Scientist: How does a small protein grip a site where greasy side chains lie among lysines and acids, and stretches of backbone need hydrogen-bond partners? That is the problem posed by A-type ATP synthase subunit F from the DPANN group.

The target sequence is MYNIATFGSDKFTLGFNLCGIKESFVVSGRDEANKTAKELLSNKEIGLVIIEAEVFNNLKADIKDKTLTTVSPIFVVLKEKDQKDDSLRLMIKKAIGIDLLNEEEKER

The starting minibinder is SNETQELDIDGRRARVTMLDEVNGRRHVRISIFRVDAQGNEREILELDLYILPDQSVRLRPSPDGRSFIVRLLDPNGRIILEIEILN

This is the structural model for those sequences.
């Protein structure tokens, strides 16, 4: 089973920690975000990354394109629109009973 | 195929929208709204998924009817990813 990670600001990642997603990549600033994204793109242990939209949008264009097209990890871009109201919680009920790297080989 | 899917639960609305393709991937947006008594929507959450052309996304209520379930399916209908969105 691949690990699930969150990628964003302190506030963004803290909410997912409270819901049981313990692997967090906290960044402040564009340089740190680009470095972290590159590390995640080469990480074989993480299959799913939930990334804060503002962090995603500020990535360098070539890095952003790679996050959109990679088979592993899968990047899900999340934008919270109303932080004054209820916080929605995401719970990953089932993540990847399928080896994503084999899907690339299958598509050959 | 269900290009747009909608579901209302307890004053909240979920909408799945198929947006323009990006780098050979289908761009799927899941939007969650709070809906007031007049039916006005206020968007509170967006999720963007970039899925393979032969994959799909389905929106369903949870078994207890209180939350949204979003499923990413392979071409055989098997669940690759299931996200529950709770309030």
């Amino acid at each position: 089973m691949y690990n699930i990670a969150t990628f964003g600001s302190d506030k963004f990642t803290l909410g997912f920690n409270l819901c049981g997603i313990k692997e967090s990549f906290v960044v402040s600033g564009r340089d740190e975000a680009n470095k972290t994204a590159k590390e995640l793109l080469s990480n074989k242990e993480i299959g799913l990354v939930i990334i804060e939209a503002e962090v995603f949008n500020n990535l360098k264009a070539d890095i952003k394109d790679k996050t959109l097209t990679t088979v592993s990890p899968i990047f899900v871009v999340l934008k919270e629109k109303d932080q004054k109201d209820d916080s929605l919680r995401l719970m990953i009920k089932k993540a990847i009973g399928i080896d994503l790297l084999n899907e690339e080989e299958k598509e050959r | 195929s269900n290009e747009t899917q909608e579901l209302d639960i307890d004053g909240r609305r979920a909408r799945v929208t198929m947006l323009d393709e990006v780098n050979g991937r289908r761009h799927v947006r899941i939007s969650i709204f709070r809906v007031d008594a007049q039916g006005n929507e206020r968007e509170i959450l967006e999720l963007d998924l970039y899925i393979l052309p032969d994959q799909s996304v389905r929106l369903r209520p949870s078994p207890d009817g209180r939350s949204f379930i979003v499923r990413l399916l392979d071409p055989n209908g098997r669940i690759i990813l299931e996200i529950e969105i709770l309030n």

Colleague: Structures and outcomes here are all in silico predictions, with binding judged from a model's score for the interface. At the start, binder strand 4 pairs with the target's backbone at V77, K79 and K81, and strand 7 pairs at R89, M91 and K93. A binder loop rests on the target helix bearing T69.

Scientist: The first step is E84Q, in strand 7. What happens?

Colleague: It is predicted to be damaging. Binder E84 pairs with the backbone of target M91 and forms a salt bridge with K93. Glutamine removes the charge, but the variant cannot be placed reliably, so the cause stays uncertain.

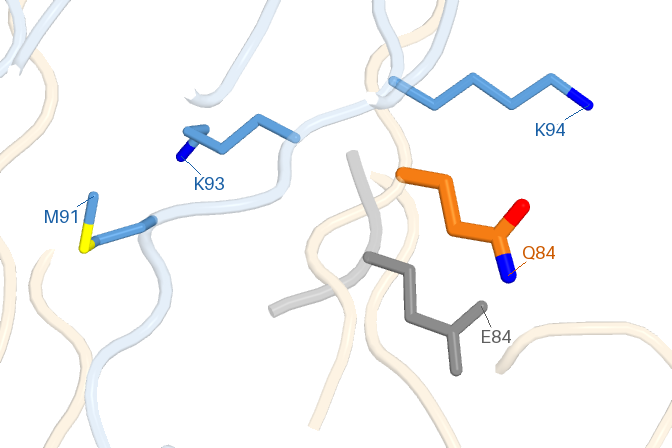
E84Q near target M91, K93 and K94, with the old side chain gray, the new one orange and target residues blue. The close-ups each come from a single predicted structure, whose polar contacts are dashed; the text goes by what most predictions agree on, which may be fewer bonds.

Scientist: What about L47F in strand 4 with E82K in strand 7?

Colleague: The pair is predicted to be tolerated, without gain, so the starting design stays. Phenylalanine keeps leucine's contacts with target V76 and L78 but loses L90. Binder position 82 gives up its backbone bond to target K93, apparently at little net cost.

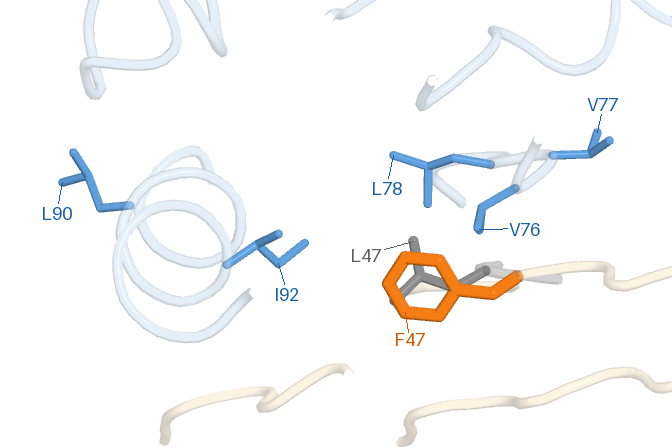
L47F beside target V76, V77, L78, L90 and I92.

Scientist: And E43D in strand 4 with I83D in strand 7?

Colleague: That is expected to be a weaker binder, and no dependable pose emerges. Shortening binder E43 may strain its salt bridge with target K81, while I83D puts a charge where isoleucine grazed the nonpolar target residues L90, M91 and I92. Either could be responsible.

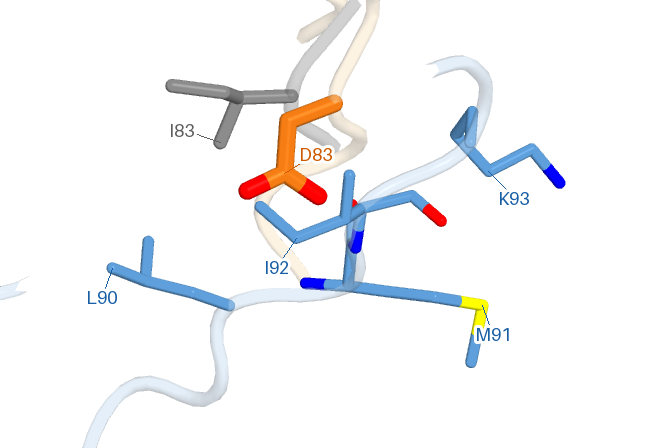
I83D laid onto the earlier design's pose, near target L90, M91, I92 and K93.

Scientist: How does I32V in strand 3 fare with Q38D in a loop?

Colleague: The score hardly moves, and neither is kept. The shorter valine loses contact with target L88, and binder position 38 has no lasting contact either way. New contacts elsewhere, including a salt bridge from binder R60 to target E107, may compensate.

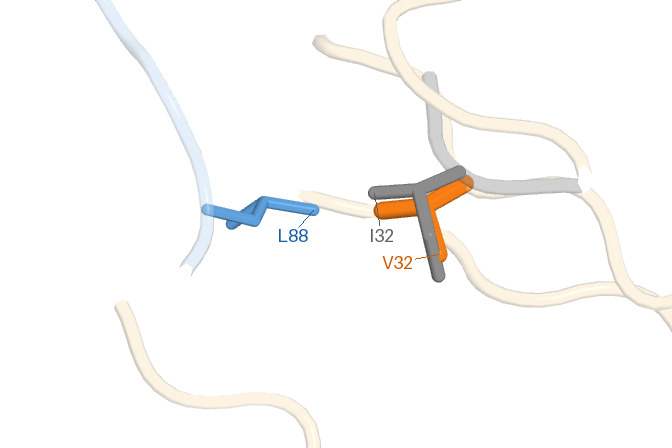
I32V beside target L88.

Scientist: What of E46R and L47P, neighbors in strand 4?

Colleague: The modelled interface deteriorates, leaving no trustworthy pose. Binder E46 bonds to the backbone of target K79 and attracts K81, which arginine would repel. Proline replaces a leucine lying against target V76, L78 and L90, and it lacks the amide hydrogen used in strand pairing. Both are plausible causes.

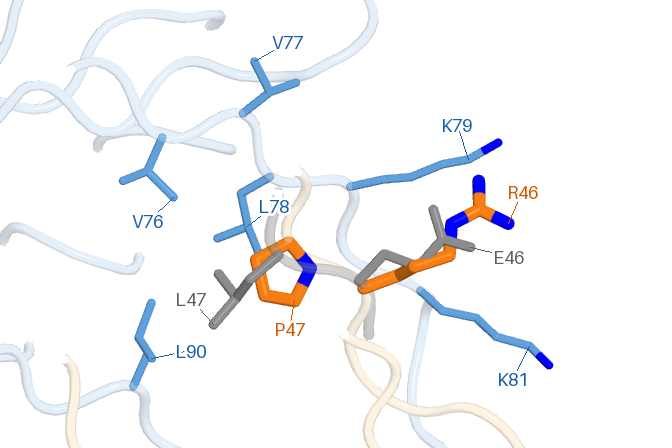
E46R and L47P near target V76, V77, L78, K79, K81 and L90.

Scientist: What of I44L and L47A, in the same strand?

Colleague: The modelled interface improves, and both are carried into the best design so far. Binder L44 keeps isoleucine's backbone bond to target K81 and its contacts with D82 and L88. Alanine only brushes target V76, V77 and L78. The contacts don't explain the gain, but position 47 seems not to need bulk.

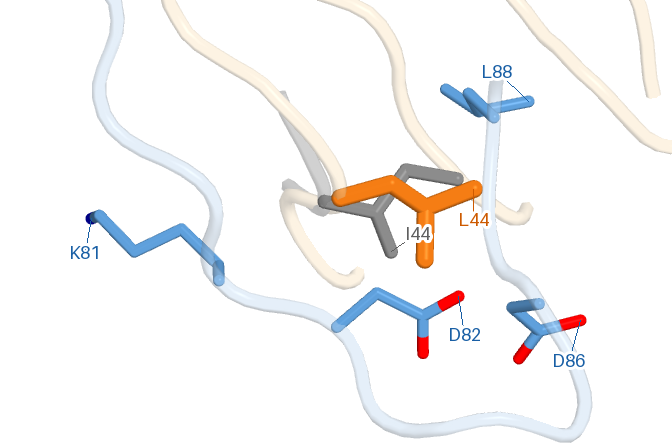
I44L among target K81, D82, D86 and L88.

Scientist: What does the loop mutation N23L do?

Colleague: It is predicted to boost binding greatly, and it joins the best design so far. Asparagine hydrogen-bonded to target D65 and touched T69, whereas leucine lies against both. An exposed hydrogen bond competes with water, so covering this helix face with a nonpolar side chain probably pays better.

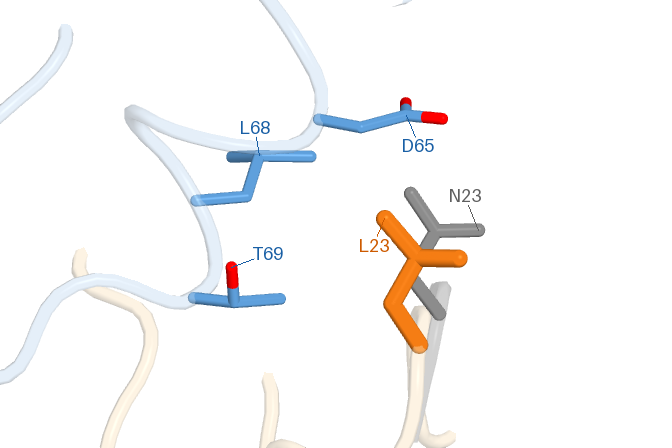
N23L against target D65, L68 and T69.

Scientist: And I51V in strand 4 with L86P in strand 7?

Colleague: Predicted binding is about unchanged, so neither is adopted. Binder position 51 stays clear of the target. Proline settles against target M91, which leucine only skimmed here. So near the chain's end, it may have little strand to disrupt.

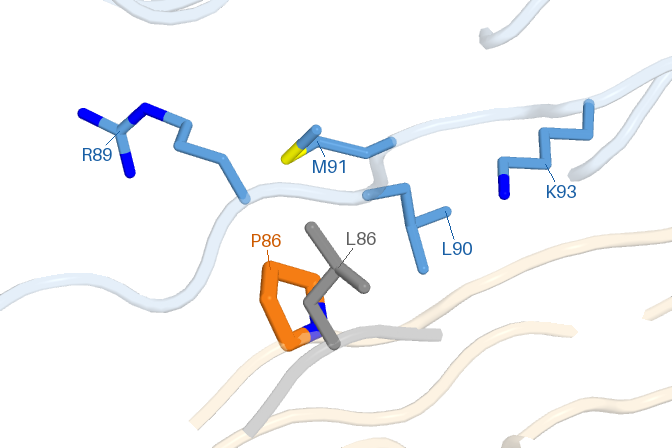
L86P near target R89, L90, M91 and K93.

Scientist: What happens with L23W, back in the loop?

Colleague: It is expected to be a much weaker binder, so leucine stays. Tryptophan still touches target D65 and T69, so the contacts alone don't account for it. Its broad, rigid ring may fit the helix surface less well.

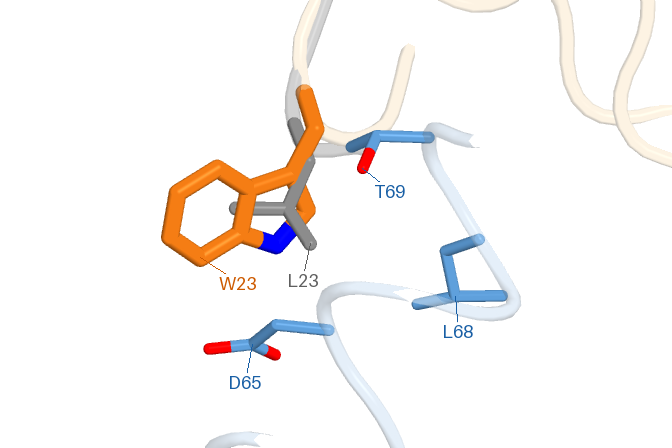
L23W against target D65, L68 and T69.

Scientist: And L23W together with E82Y?

Colleague: That variant is far inferior by the score. Tryptophan now has no stable hold on the target. Binder E82 rested on target I96, while tyrosine only grazes K94, A95 and I96. Since L23W alone gives a large predicted loss, this says little about tyrosine.

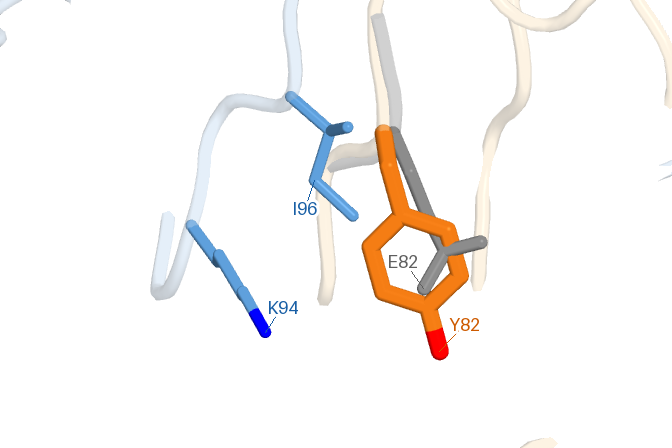
E82Y near target K94 and I96.

Scientist: How about L23S?

Colleague: It is predicted to diminish binding sharply. Serine hydrogen-bonds to target D65, as asparagine did, but gives up leucine's packing on D65 and T69. Taken together, the variants suggest that this position wants a medium-sized nonpolar side chain.

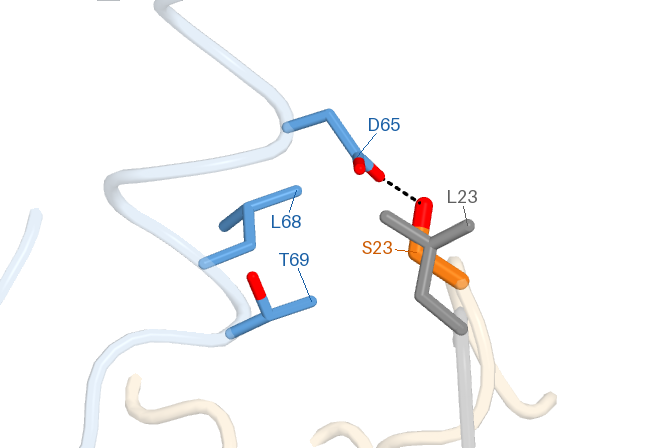
L23S near target D65, L68 and T69.

Scientist: What about V22F in that loop, with E84N?

Colleague: They come out level by the score and are not kept. Phenylalanine leans on target L68, which valine hardly reached. Binder position 84 trades contact with target K93 for a backbone bond to M91. Its charge therefore seems dispensable in this setting, although V22F could be masking a cost.

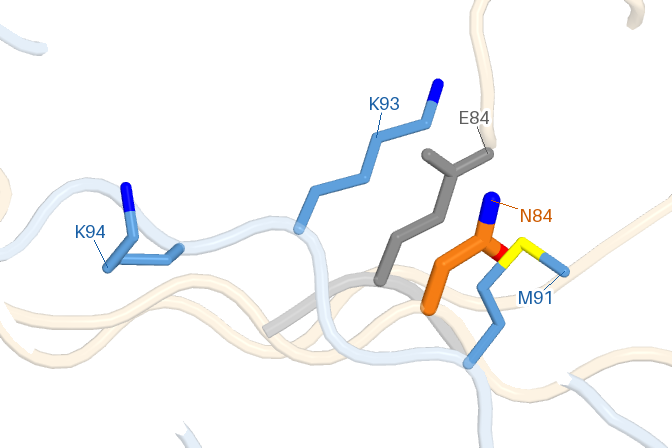
E84N near target M91, K93 and K94.

Scientist: And R78H with I80S, in a loop and the adjoining strand 7?

Colleague: This is expected to be a stronger binder, and it becomes the best design so far. Binder position 78 exchanges a salt bridge with target E104 for contact with D99. Isoleucine only brushed target I96 and I98, whereas S80 forms a backbone bond with A95. Binder L52 also gains contact with target V71. Longer strand pairing may help, but neither mutation is tested alone.

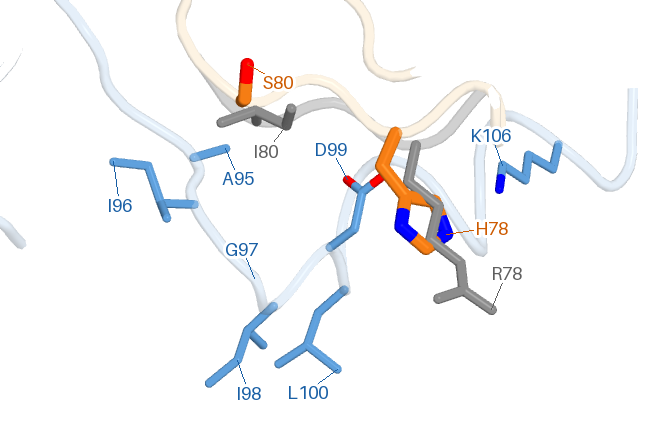
R78H and I80S near target A95, I96, G97, I98, D99, L100 and K106.

Scientist: What comes of L49D in strand 4 and I83V in strand 7?

Colleague: The modelled interface deteriorates badly. Aspartate presses a charge against target V76, which leucine only skimmed, and shedding its water is probably costly. Valine keeps isoleucine's contact with target I92 but loses L90, and binder L52 leaves target V71. The blame can't be divided.

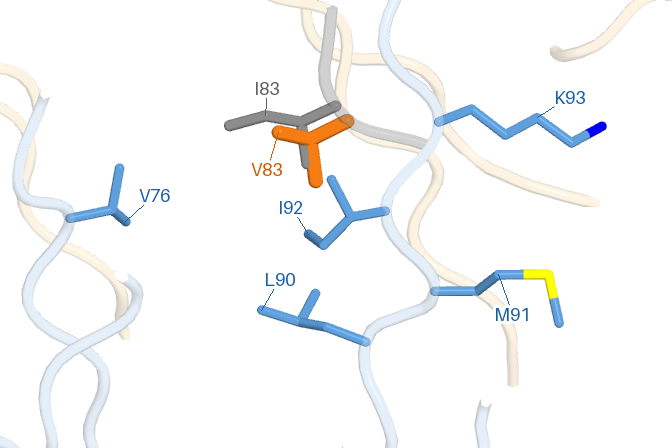
I83V near target V76, L90, M91, I92 and K93.

Scientist: And E46N with I83F?

Colleague: They are predicted to be very damaging. Asparagine keeps the backbone bond to target K79 but loses both the salt bridge and the packing with K81. Phenylalanine touches target L90 and I92, as isoleucine did. The lost charge pair is the visible suspect, though the ring may also fit poorly.

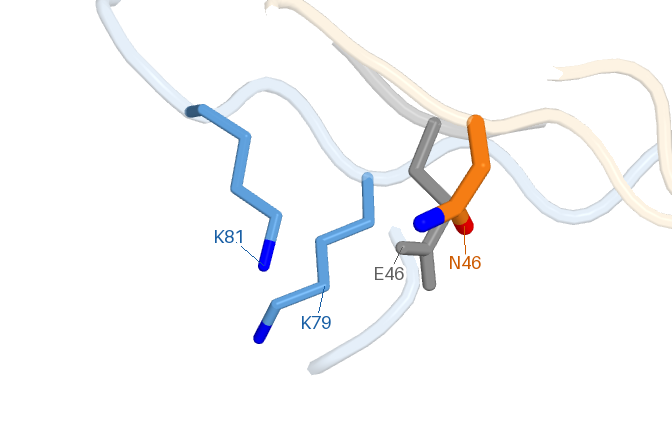
E46N beside target K79 and K81.

Scientist: How do E43R and Y50L do, both in strand 4?

Colleague: The result is far inferior by the score, and its placement is uncertain. Arginine puts a positive charge where binder E43 paired with target K81, and leucine removes the ring that rested on target L68. Repulsion or lost packing could each explain it.

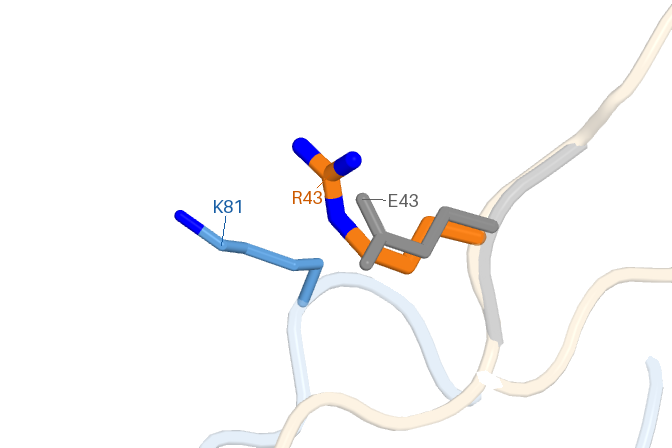
E43R beside target K81.

Scientist: What about R42H and L49M, also in strand 4?

Colleague: They are predicted to be tolerated, with no advantage, and are left out. Histidine replaces the salt bridge to target D82 with a hydrogen bond and packing, while binder L44 loses its contacts there. Methionine sits against target V76 and, unlike aspartate, suits that nonpolar surface.

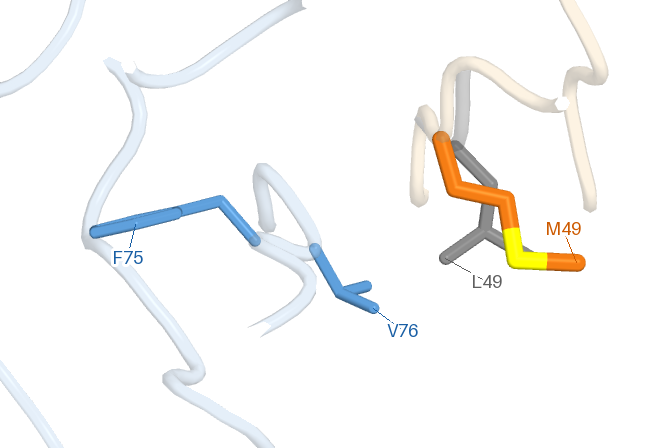
L49M near target F75 and V76.

Scientist: And the loop mutations R25M and G77F?

Colleague: They are predicted to diminish binding. Methionine still touches target T69 but loses arginine's hydrogen bond to its backbone. Glycine lay close to target D99 and K106, while phenylalanine finds no steady partner. The pose shifts, and strand 7 loses backbone bonds to target M91 and K93. Either mutation might cause that slip.

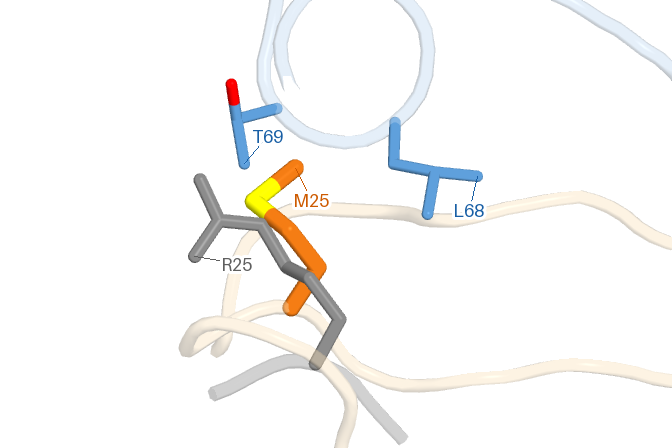
R25M near target L68 and T69.

Scientist: Which design is best overall?

Colleague: The one carrying N23L, I44L, L47A, R78H and I80S. It is expected to be a much stronger binder than the start, and its interface is modelled with confidence.

Its sequence is SNETQELDIDGRRARVTMLDEVLGRRHVRISIFRVDAQGNERELLEADLYILPDQSVRLRPSPDGRSFIVRLLDPNGHISLEIEILN

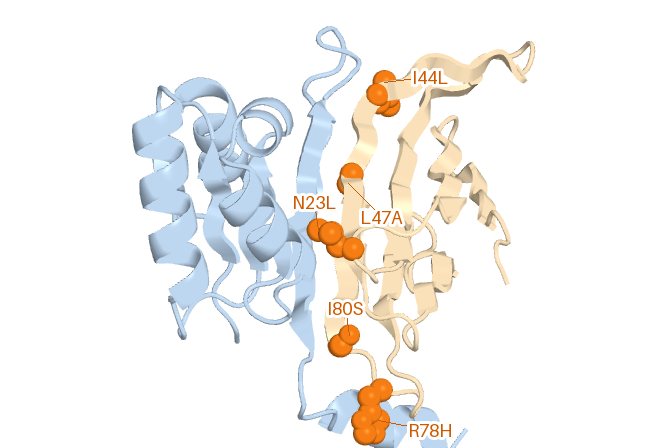
The final complex, with the target pale blue, the binder pale orange and side chains that differ from the start as orange spheres.

Scientist: So what does this target want from a binder?

Colleague: The predictions favor two paired strands, with binder positions 44, 46 and 48 along target V77 to D82, and 80, 82, 84 and 86 along target R89 to A95. Nonpolar binder residues L44, L45, I83 and I85 cover target L78, L88, L90 and I92. On the target helix, the clearest preference is for leucine at binder position 23, over asparagine, serine or tryptophan. Binder R25 and Y50 also hold that helix.

From combined mutations, and so less certainly, the predictions favor glutamates at binder positions 43 and 46 facing target K81, isoleucine at 83, and histidine at 78 together with serine at 80. Position 47 can be small. They argue against proline in the middle of strand 4, acids at binder positions 49 and 83, and positive charges facing target K81.